# A minibinder meets a winged helix

Let's begin with a tryptophan, the only one in our target, sitting on a strand just after a pair of arginines. The protein is a winged helix-turn-helix transcriptional regulator from Selenomonas.

Here is its sequence: MQGQQHDFVKIAKALSDDNRLRILTSLREGEKCACELLTDLRISQPTLSHHMKILCDAGLVTCRRDRRWAYYSTDAREIDAVAEEFQARFRPVAQAACARCDGRV

And here is our starting minibinder, 68 residues long: GPVRKLTEEERKEIDEAAEKIEKILDEKVEKGIISEEEAQALFFAAVASIREFGQPDKVIEAVLEAVN

Structure prediction before any mutation:
């Protein structure tokens, strides 16, 4: 059972690569097989396999297998959850200036 | 660019070729001629080639030659 939230650091690391961003962007169109991604992104099979392991381990991509076919997809709810967590962690709640750095007004 | 959509006929052709390729690769893995990892790489490459260029019979023949 996967009852725990995904590690946000792992998610941030997974997003820190141009190929992985291209993969996630491509999957906005819906589920794609590995073969289609190889063609669309023009990357090698070992490269795709490497990136998919990282994305799946981070919970950003779901892999479904049918014999030798591998299908990859994203879930809007998972993407929304990541966006919400990003805002919750980093969005400023205060706008006060640093008094030591700018002590005049 | 946009992802090319396959016709029903193209999808059936790809599915039929993929089934033949799976059987070939499964046999070679079972006999120890290739590894599971090698089989998977060949499967993805073969199906990708058929999706892009067609010619399933030529791709099947190439797979057979590769795992000879």
């Amino acid at each position: 059972m996967q009852g725990q939230q995904h590690d946000f650091v792992k998610i941030a690391k997974a997003l820190s690569d141009d190929n992985r961003l291209r993969i996630l962007t491509s999957l906005r169109e819906g589920e794609k097989c590995a073969c289609e991604l190889l063609t669309d992104l023009r990357i090698s099979q070992p490269t795709l396999s490497h990136h998919m392991k990282i994305l799946c381990d981070a919970g950003l991509v779901t892999c479904r297998r049918d014999r030798r076919w591998a299908y990859y997809s994203t879930d809007a709810r998972e993407i929304d959850a990541v966006a919400e967590e990003f805002q919750a962690r980093f969005r400023p709640v205060a706008q006060a200036a640093c008094a030591r750095c700018d002590g005049r007004v | 660019g946009p992802v090319r959509k396959l016709t029903e006929e193209e999808r059936k052709e790809i599915d039929e070729a993929a089934e033949k390729i799976e059987k070939i690769l499964d046999e070679k893995v079972e006999k120890g001629i290739i590894s599971e990892e090698e089989a998977q790489a060949l499967f993805f490459a073969a199906v990708a080639s058929i999706r892009e260029f067609g010619q399933p019979d030529k791709v099947i023949e190439a797979v057979l030659e590769a795992v000879n």

Everything I say about binding is inferred from predicted structures, and nothing is measured. Mutations are always in the binder, and each variant is built on and compared with the best design so far, the incumbent. Our first incumbent has no reliably predicted position on the target.

## Q40E and A48T

With Q40E and A48T, both in helix 2, the predicted complex seems more loosely bound. We add a charge and a branched side chain, but neither design docks convincingly, so contacts can't tell us why. We keep the start.

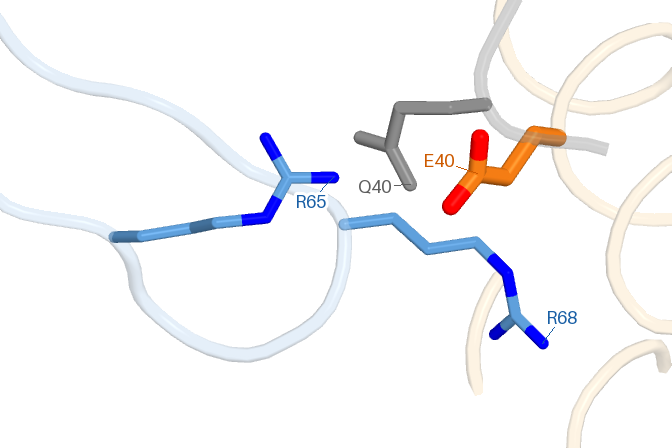
Q40E beside target Arg65 and Arg68, with the old side chain gray, the new one orange and target residues blue. In every panel, a dashed line is a polar contact in that particular model; only those that persist from model to model count as bonds in the text.

## L25I, V47A and A48E

Next come L25I in helix 1 and V47A and A48E in helix 2, and predicted target engagement is reduced. The binder still has no settled position, leaving us no interface to interpret. The start stays.

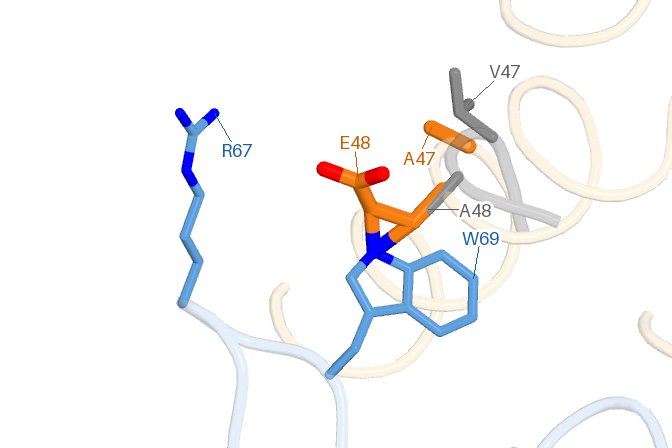
A48E and V47A with target Arg67 and Trp69, the old binder laid onto the new pose.

## V3R and F44T

Following V3R in the opening loop and F44T in helix 2, predicted affinity increases sharply. Now we have a credible complex. The binder's Thr44 nestles against target Ala34, Leu38 and Gln45, while its Arg3 makes no lasting contact. Perhaps threonine fits where phenylalanine is too bulky, though the mutations aren't tested separately. This is our new incumbent.

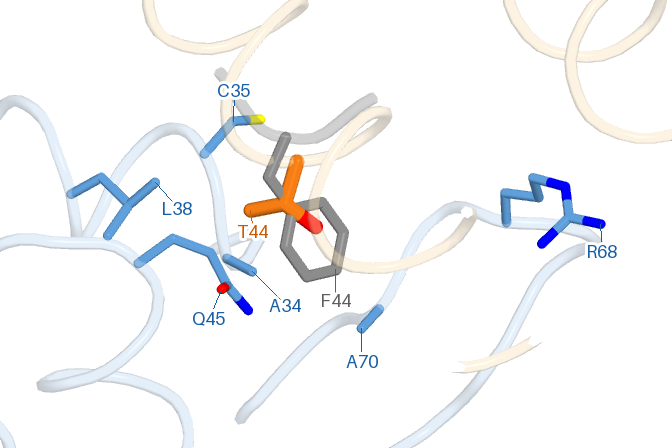
F44T among target Ala34, Cys35, Leu38 and Gln45.

## F43Y and A45S

With F43Y and A45S in helix 2, the modelled complex seems far more loosely bound. In the incumbent, Phe43 lies against the target's Arg68 and Trp69, our tryptophan, and Ala45 grazes target Leu38. The variant no longer docks reliably. Each mutation adds a hydroxyl, which may be costly to bury without a partner.

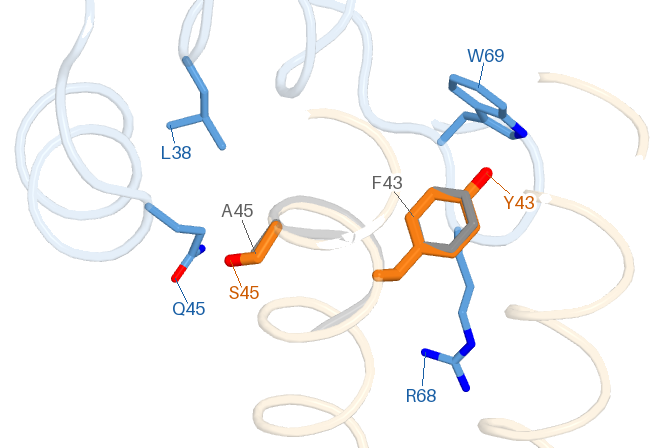
F43Y and A45S on the earlier pose, with target Leu38, Gln45, Arg68 and Trp69.

## D26E, Q40E and T44S

Take D26E in helix 1 with Q40E and T44S in helix 2, and predicted engagement is greatly reduced. The incumbent's Asp26 forms a salt bridge with target Arg68, its Gln40 hydrogen-bonds to target Arg65 and the Arg68 backbone, and its Thr44 supplies packing. Now the placement becomes uncertain. Serine lacks threonine's methyl group, which may matter, but we have three suspects.

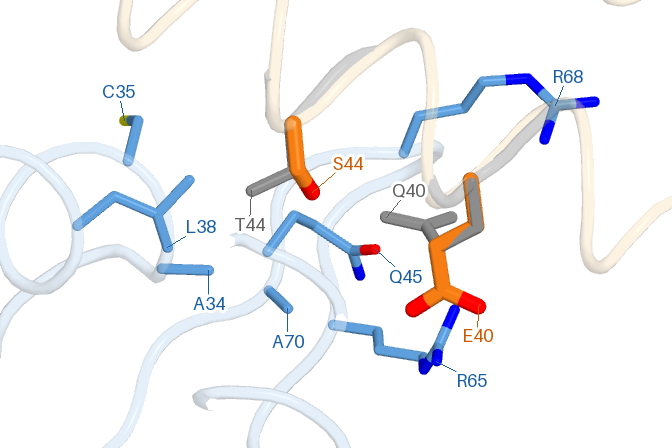
T44S and Q40E on the earlier pose, with target Ala34, Leu38, Gln45, Arg65 and Arg68.

## A39L and Q40N

After A39L and Q40N in helix 2, predicted affinity decreases steeply. The binder's Leu39 rests on target Arg68, which alanine only brushed. But its shorter Asn40 gives up glutamine's hydrogen bonds to target Arg65 and Arg68, and its Glu22 loses a hydrogen bond to the Arg68 backbone. The extra packing apparently can't compensate.

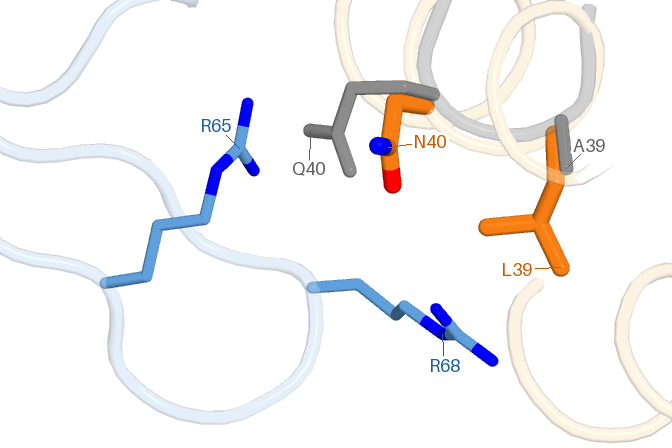
Q40N and A39L beside target Arg65 and Arg68.

## E22K, D26E and R51M

With E22K and D26E in helix 1 and R51M in helix 2, the computed complex seems much looser. Look at the incumbent's salt bridges: Glu22 to target Arg67, Asp26 to target Arg68, and Arg51 to target Glu36. We reverse one charge, shift another and erase the third. That plausibly explains why the variant has no dependable placement.

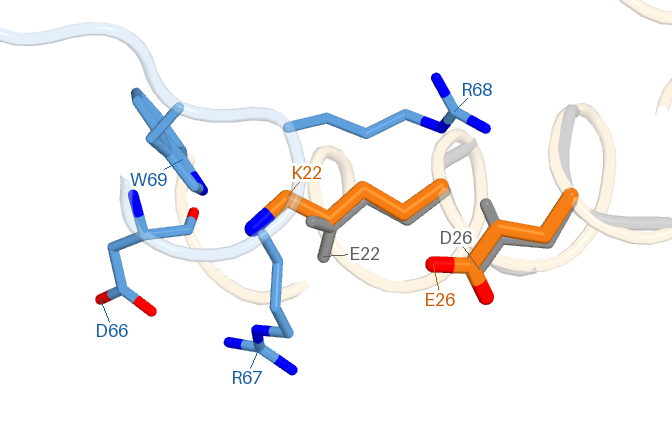
E22K and D26E on the earlier pose, with target Asp66, Arg67, Arg68 and Trp69.

## A18W and D26W

For A18W and D26W in helix 1, predicted engagement is strongly reduced. The incumbent's little Ala18 sits against target Trp69, where a large ring may not fit, and a tryptophan at binder position 26 can't form the salt bridge to target Arg68. No trustworthy docking remains.

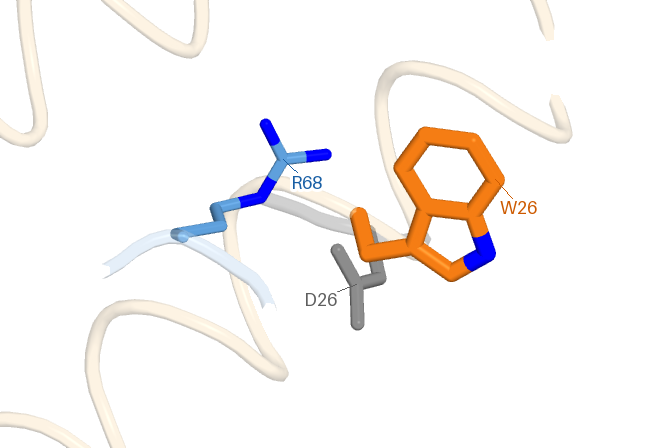
D26W on the earlier pose, beside target Arg68.

## D26E and E52V

Following D26E in helix 1 and E52V in helix 2, predicted affinity falls a long way. Valine can't replace the salt bridge from binder Glu52 to target Arg42, and the longer acid at 26 may meet target Arg68 poorly. The docking is again unresolved. Notice that D26E never comes alone, so its own cost is unknown.

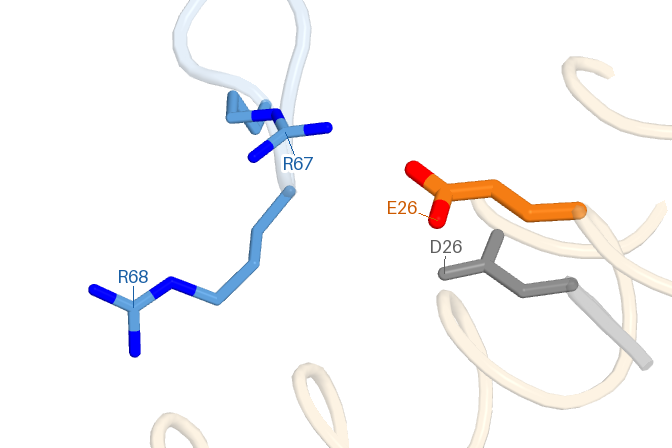
D26E near target Arg67 and Arg68.

## A18Q, E36D and Q40Y

With A18Q in helix 1 and E36D and Q40Y in helix 2, the modelled complex seems far less tightly bound. The incumbent's Ala18 touches target Trp69, its Glu36 pairs with target Arg68, and its Gln40 hydrogen-bonds nearby. The variant finds no clear seat, perhaps because the acid falls short or the larger residues crowd the target.

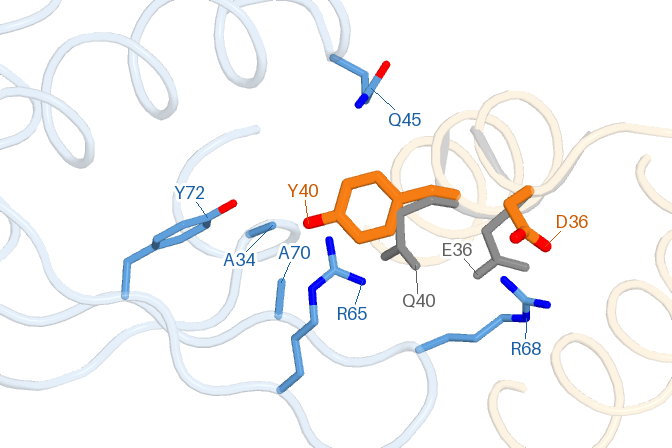
Q40Y and E36D on the earlier pose, with target Gln45, Arg65 and Arg68.

## R3S and A45M

With R3S in the opening loop and A45M in helix 2, predicted engagement is improved. The binder's Ser3 hydrogen-bonds to target Asp40, where arginine had no regular partner. Its Met45 reaches target Gln45, whereas alanine only skimmed target Leu38. Binder Leu25 also settles onto target Arg68, although binder Gln40 lets go of target Arg65. A long, flexible side chain may fill spare room, but either mutation could be responsible. We carry both forward.

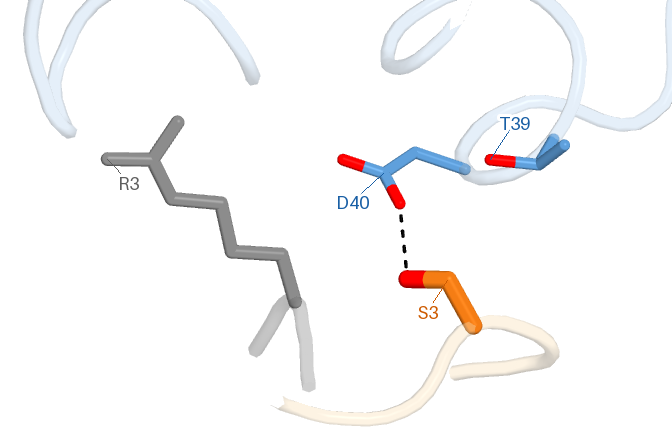
R3S with target Thr39 and Asp40, the old binder laid onto the new pose.

## E36Q, R51Q and E52Y

After E36Q, R51Q and E52Y in helix 2, predicted affinity drops heavily. The binder's salt bridges from these positions to target Arg68, Glu36 and Arg42 all go. Instead, its Gln36 hydrogen-bonds to target Arg68, its Gln51 to the backbone of target Cys35, and its Tyr52 hardly reaches the target. The opening loop gains contacts, while binder Leu25 leaves target Arg68. Neutral contacts seem a poor trade for charge pairs here.

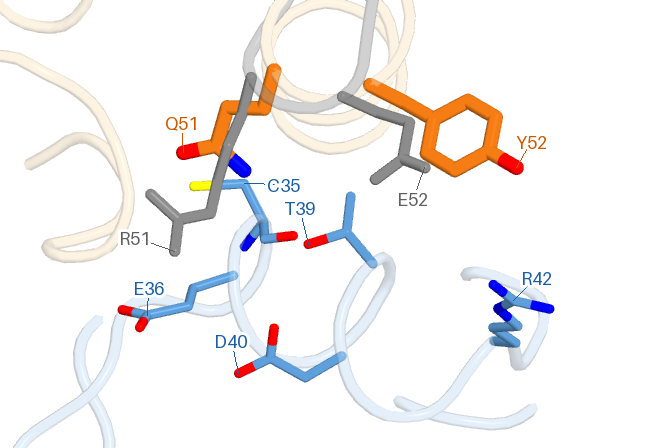
R51Q and E52Y with target Cys35, Glu36, Thr39 and Arg42.

## A39R and A48F

With A39R and A48F in helix 2, the predicted complex seems much more loosely bound, and its arrangement becomes doubtful. The incumbent's Ala39 lies at the edge of target Arg68, which another arginine could repel. Its Ala48 fits against target Cys35 and Leu38, probably leaving little space for a ring.

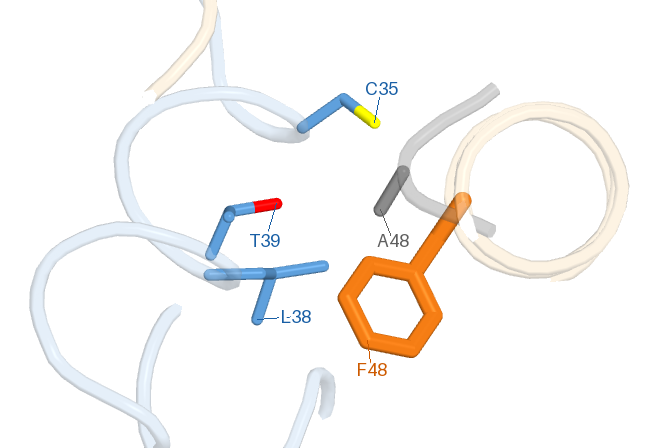
A48F with target Cys35, Leu38 and Thr39.

## D26N and R51Q

For D26N in helix 1 and R51Q in helix 2, predicted engagement is sharply reduced. These amides remain polar, but they can't make the incumbent's salt bridges to target Arg68 and Glu36, respectively. The binder has no assured position, again suggesting that charge matters.

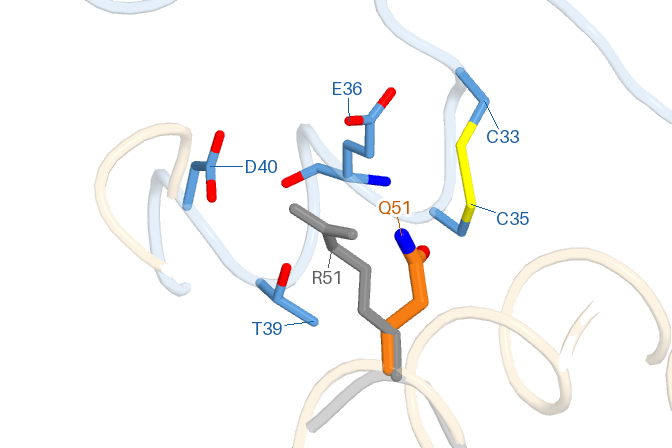
R51Q on the earlier pose, with target Cys35, Glu36 and Thr39.

## E22N, L25F and V47T

Following E22N and L25F in helix 1 and V47T in helix 2, predicted affinity increases. The binder's Asn22 gives up glutamate's salt bridge to target Arg67 but still hydrogen-bonds to target Arg68, and binder Asp26 now pairs with Arg67 too. Phe25 takes over leucine's place on target Arg68, where a flat ring could suit arginine's flat, charged tip. Thr47, like valine, touches target Cys35 and Trp69. Around target Arg68, binder Ala39 gains packing and Gln40 loses its hydrogen bonding. This variant becomes the incumbent.

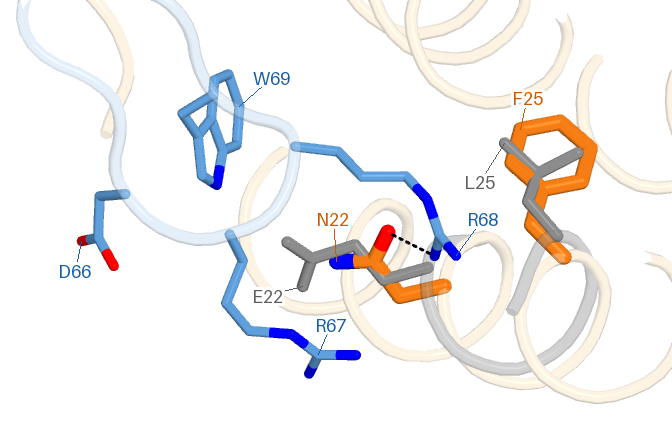
E22N and L25F with target Asp66, Arg67, Arg68 and Trp69.

## G1A, I14N and E19M

With G1A in the opening loop and I14N and E19M in helix 1, the computed complex seems looser. The binder's Ile14 lies against target Trp69, and asparagine loses that contact, my leading suspect. Met19 and Asn22 also slip away from target Arg67. Binder Ala1 newly brushes target Asp40 and binder Gln40 regains target Arg65, evidently without making up the difference.

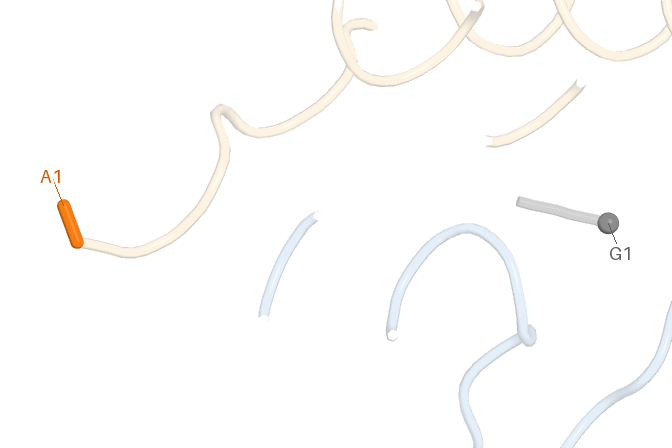
G1A, the old binder laid onto the new pose, with no target residue close enough to draw.

## P2G, N22E and T47V

With P2G in the opening loop, N22E in helix 1 and T47V in helix 2, predicted engagement is comparable to the incumbent's. The binder's Glu22 forms a salt bridge with target Arg68, Val47 keeps threonine's contacts, and Gly2 just grazes target Glu29. Undoing E22N and V47T costs nothing apparent, hinting that L25F drives the earlier gain, though P2G clouds the comparison. The incumbent stays.

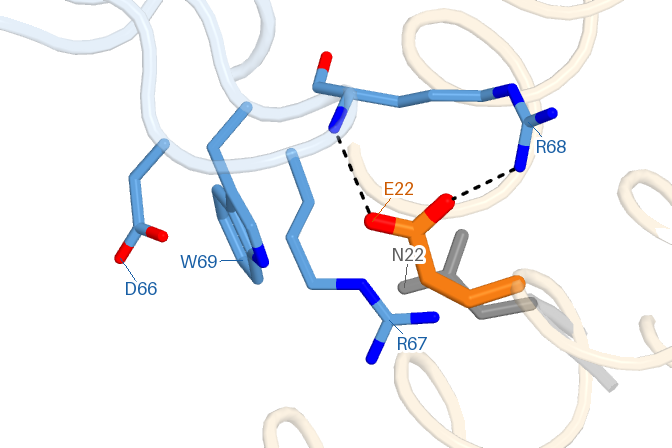
N22E with target Asp66, Arg67, Arg68 and Trp69.

## A41V, F43Y and R51I

After A41V, F43Y and R51I in helix 2, predicted affinity decreases greatly, with no convincing docking. Isoleucine can't supply binder Arg51's salt bridge to target Glu36 or its hydrogen bond to target Thr39. Tyrosine again adds a hydroxyl beside target Arg68 and Trp69, and valine adds bulk where alanine skims target Gln45. Any of these could contribute.

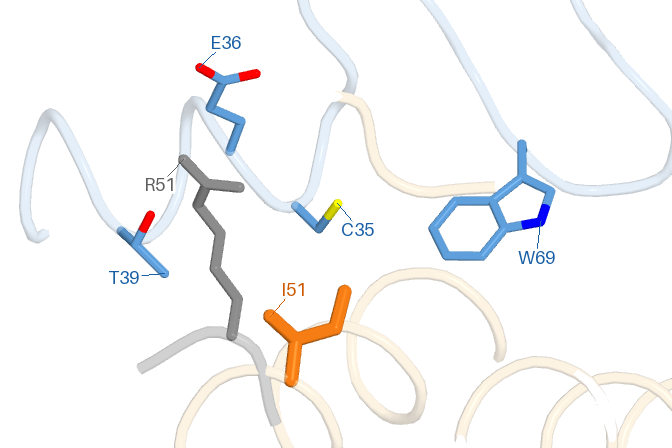
R51I with target Cys35, Glu36, Thr39 and Trp69.

## What this target wants

Our best design differs from the start by V3S, E22N, L25F, F44T, A45M and V47T, and is predicted to bind far better.

Here is its sequence: GPSRKLTEEERKEIDEAAEKINKIFDEKVEKGIISEEEAQALFTMATASIREFGQPDKVIEAVLEAVN

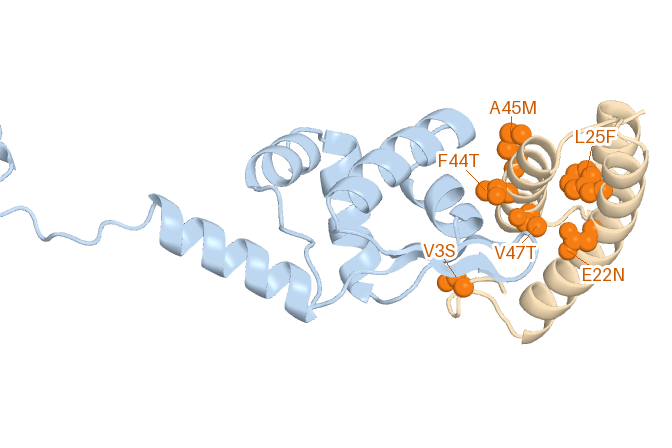
The whole final complex, target pale blue and binder pale orange, with side chains that differ from the start as orange spheres.

So what do the predictions favor? Because mutations come in groups, take these as inferences. Around the target's Trp69, they favor nonpolar packing from binder Ile14, Ala18 and Phe43, with threonine or valine at 47. At the target's Arg67 and Arg68, they favor binder acids at 26 and 36, asparagine or glutamate at 22, and packing from Phe25, Ala39 and Gln40.

Along the target's helices, they favor compact binder residues, Thr44 and Ala48, near Ala34, Cys35 and Leu38, with binder Met45 reaching target Gln45. Binder Arg51 and Glu52 complement target Glu36 and Arg42. Binder Ser3 looks less firmly placed, since its partner shifts from target Asp40 to Glu36.

And they argue against bulk at binder positions 18, 44 and 48, tyrosine at 43, positive charge at 22 or 39, and neutralizing the charges at 26, 36, 51 and 52.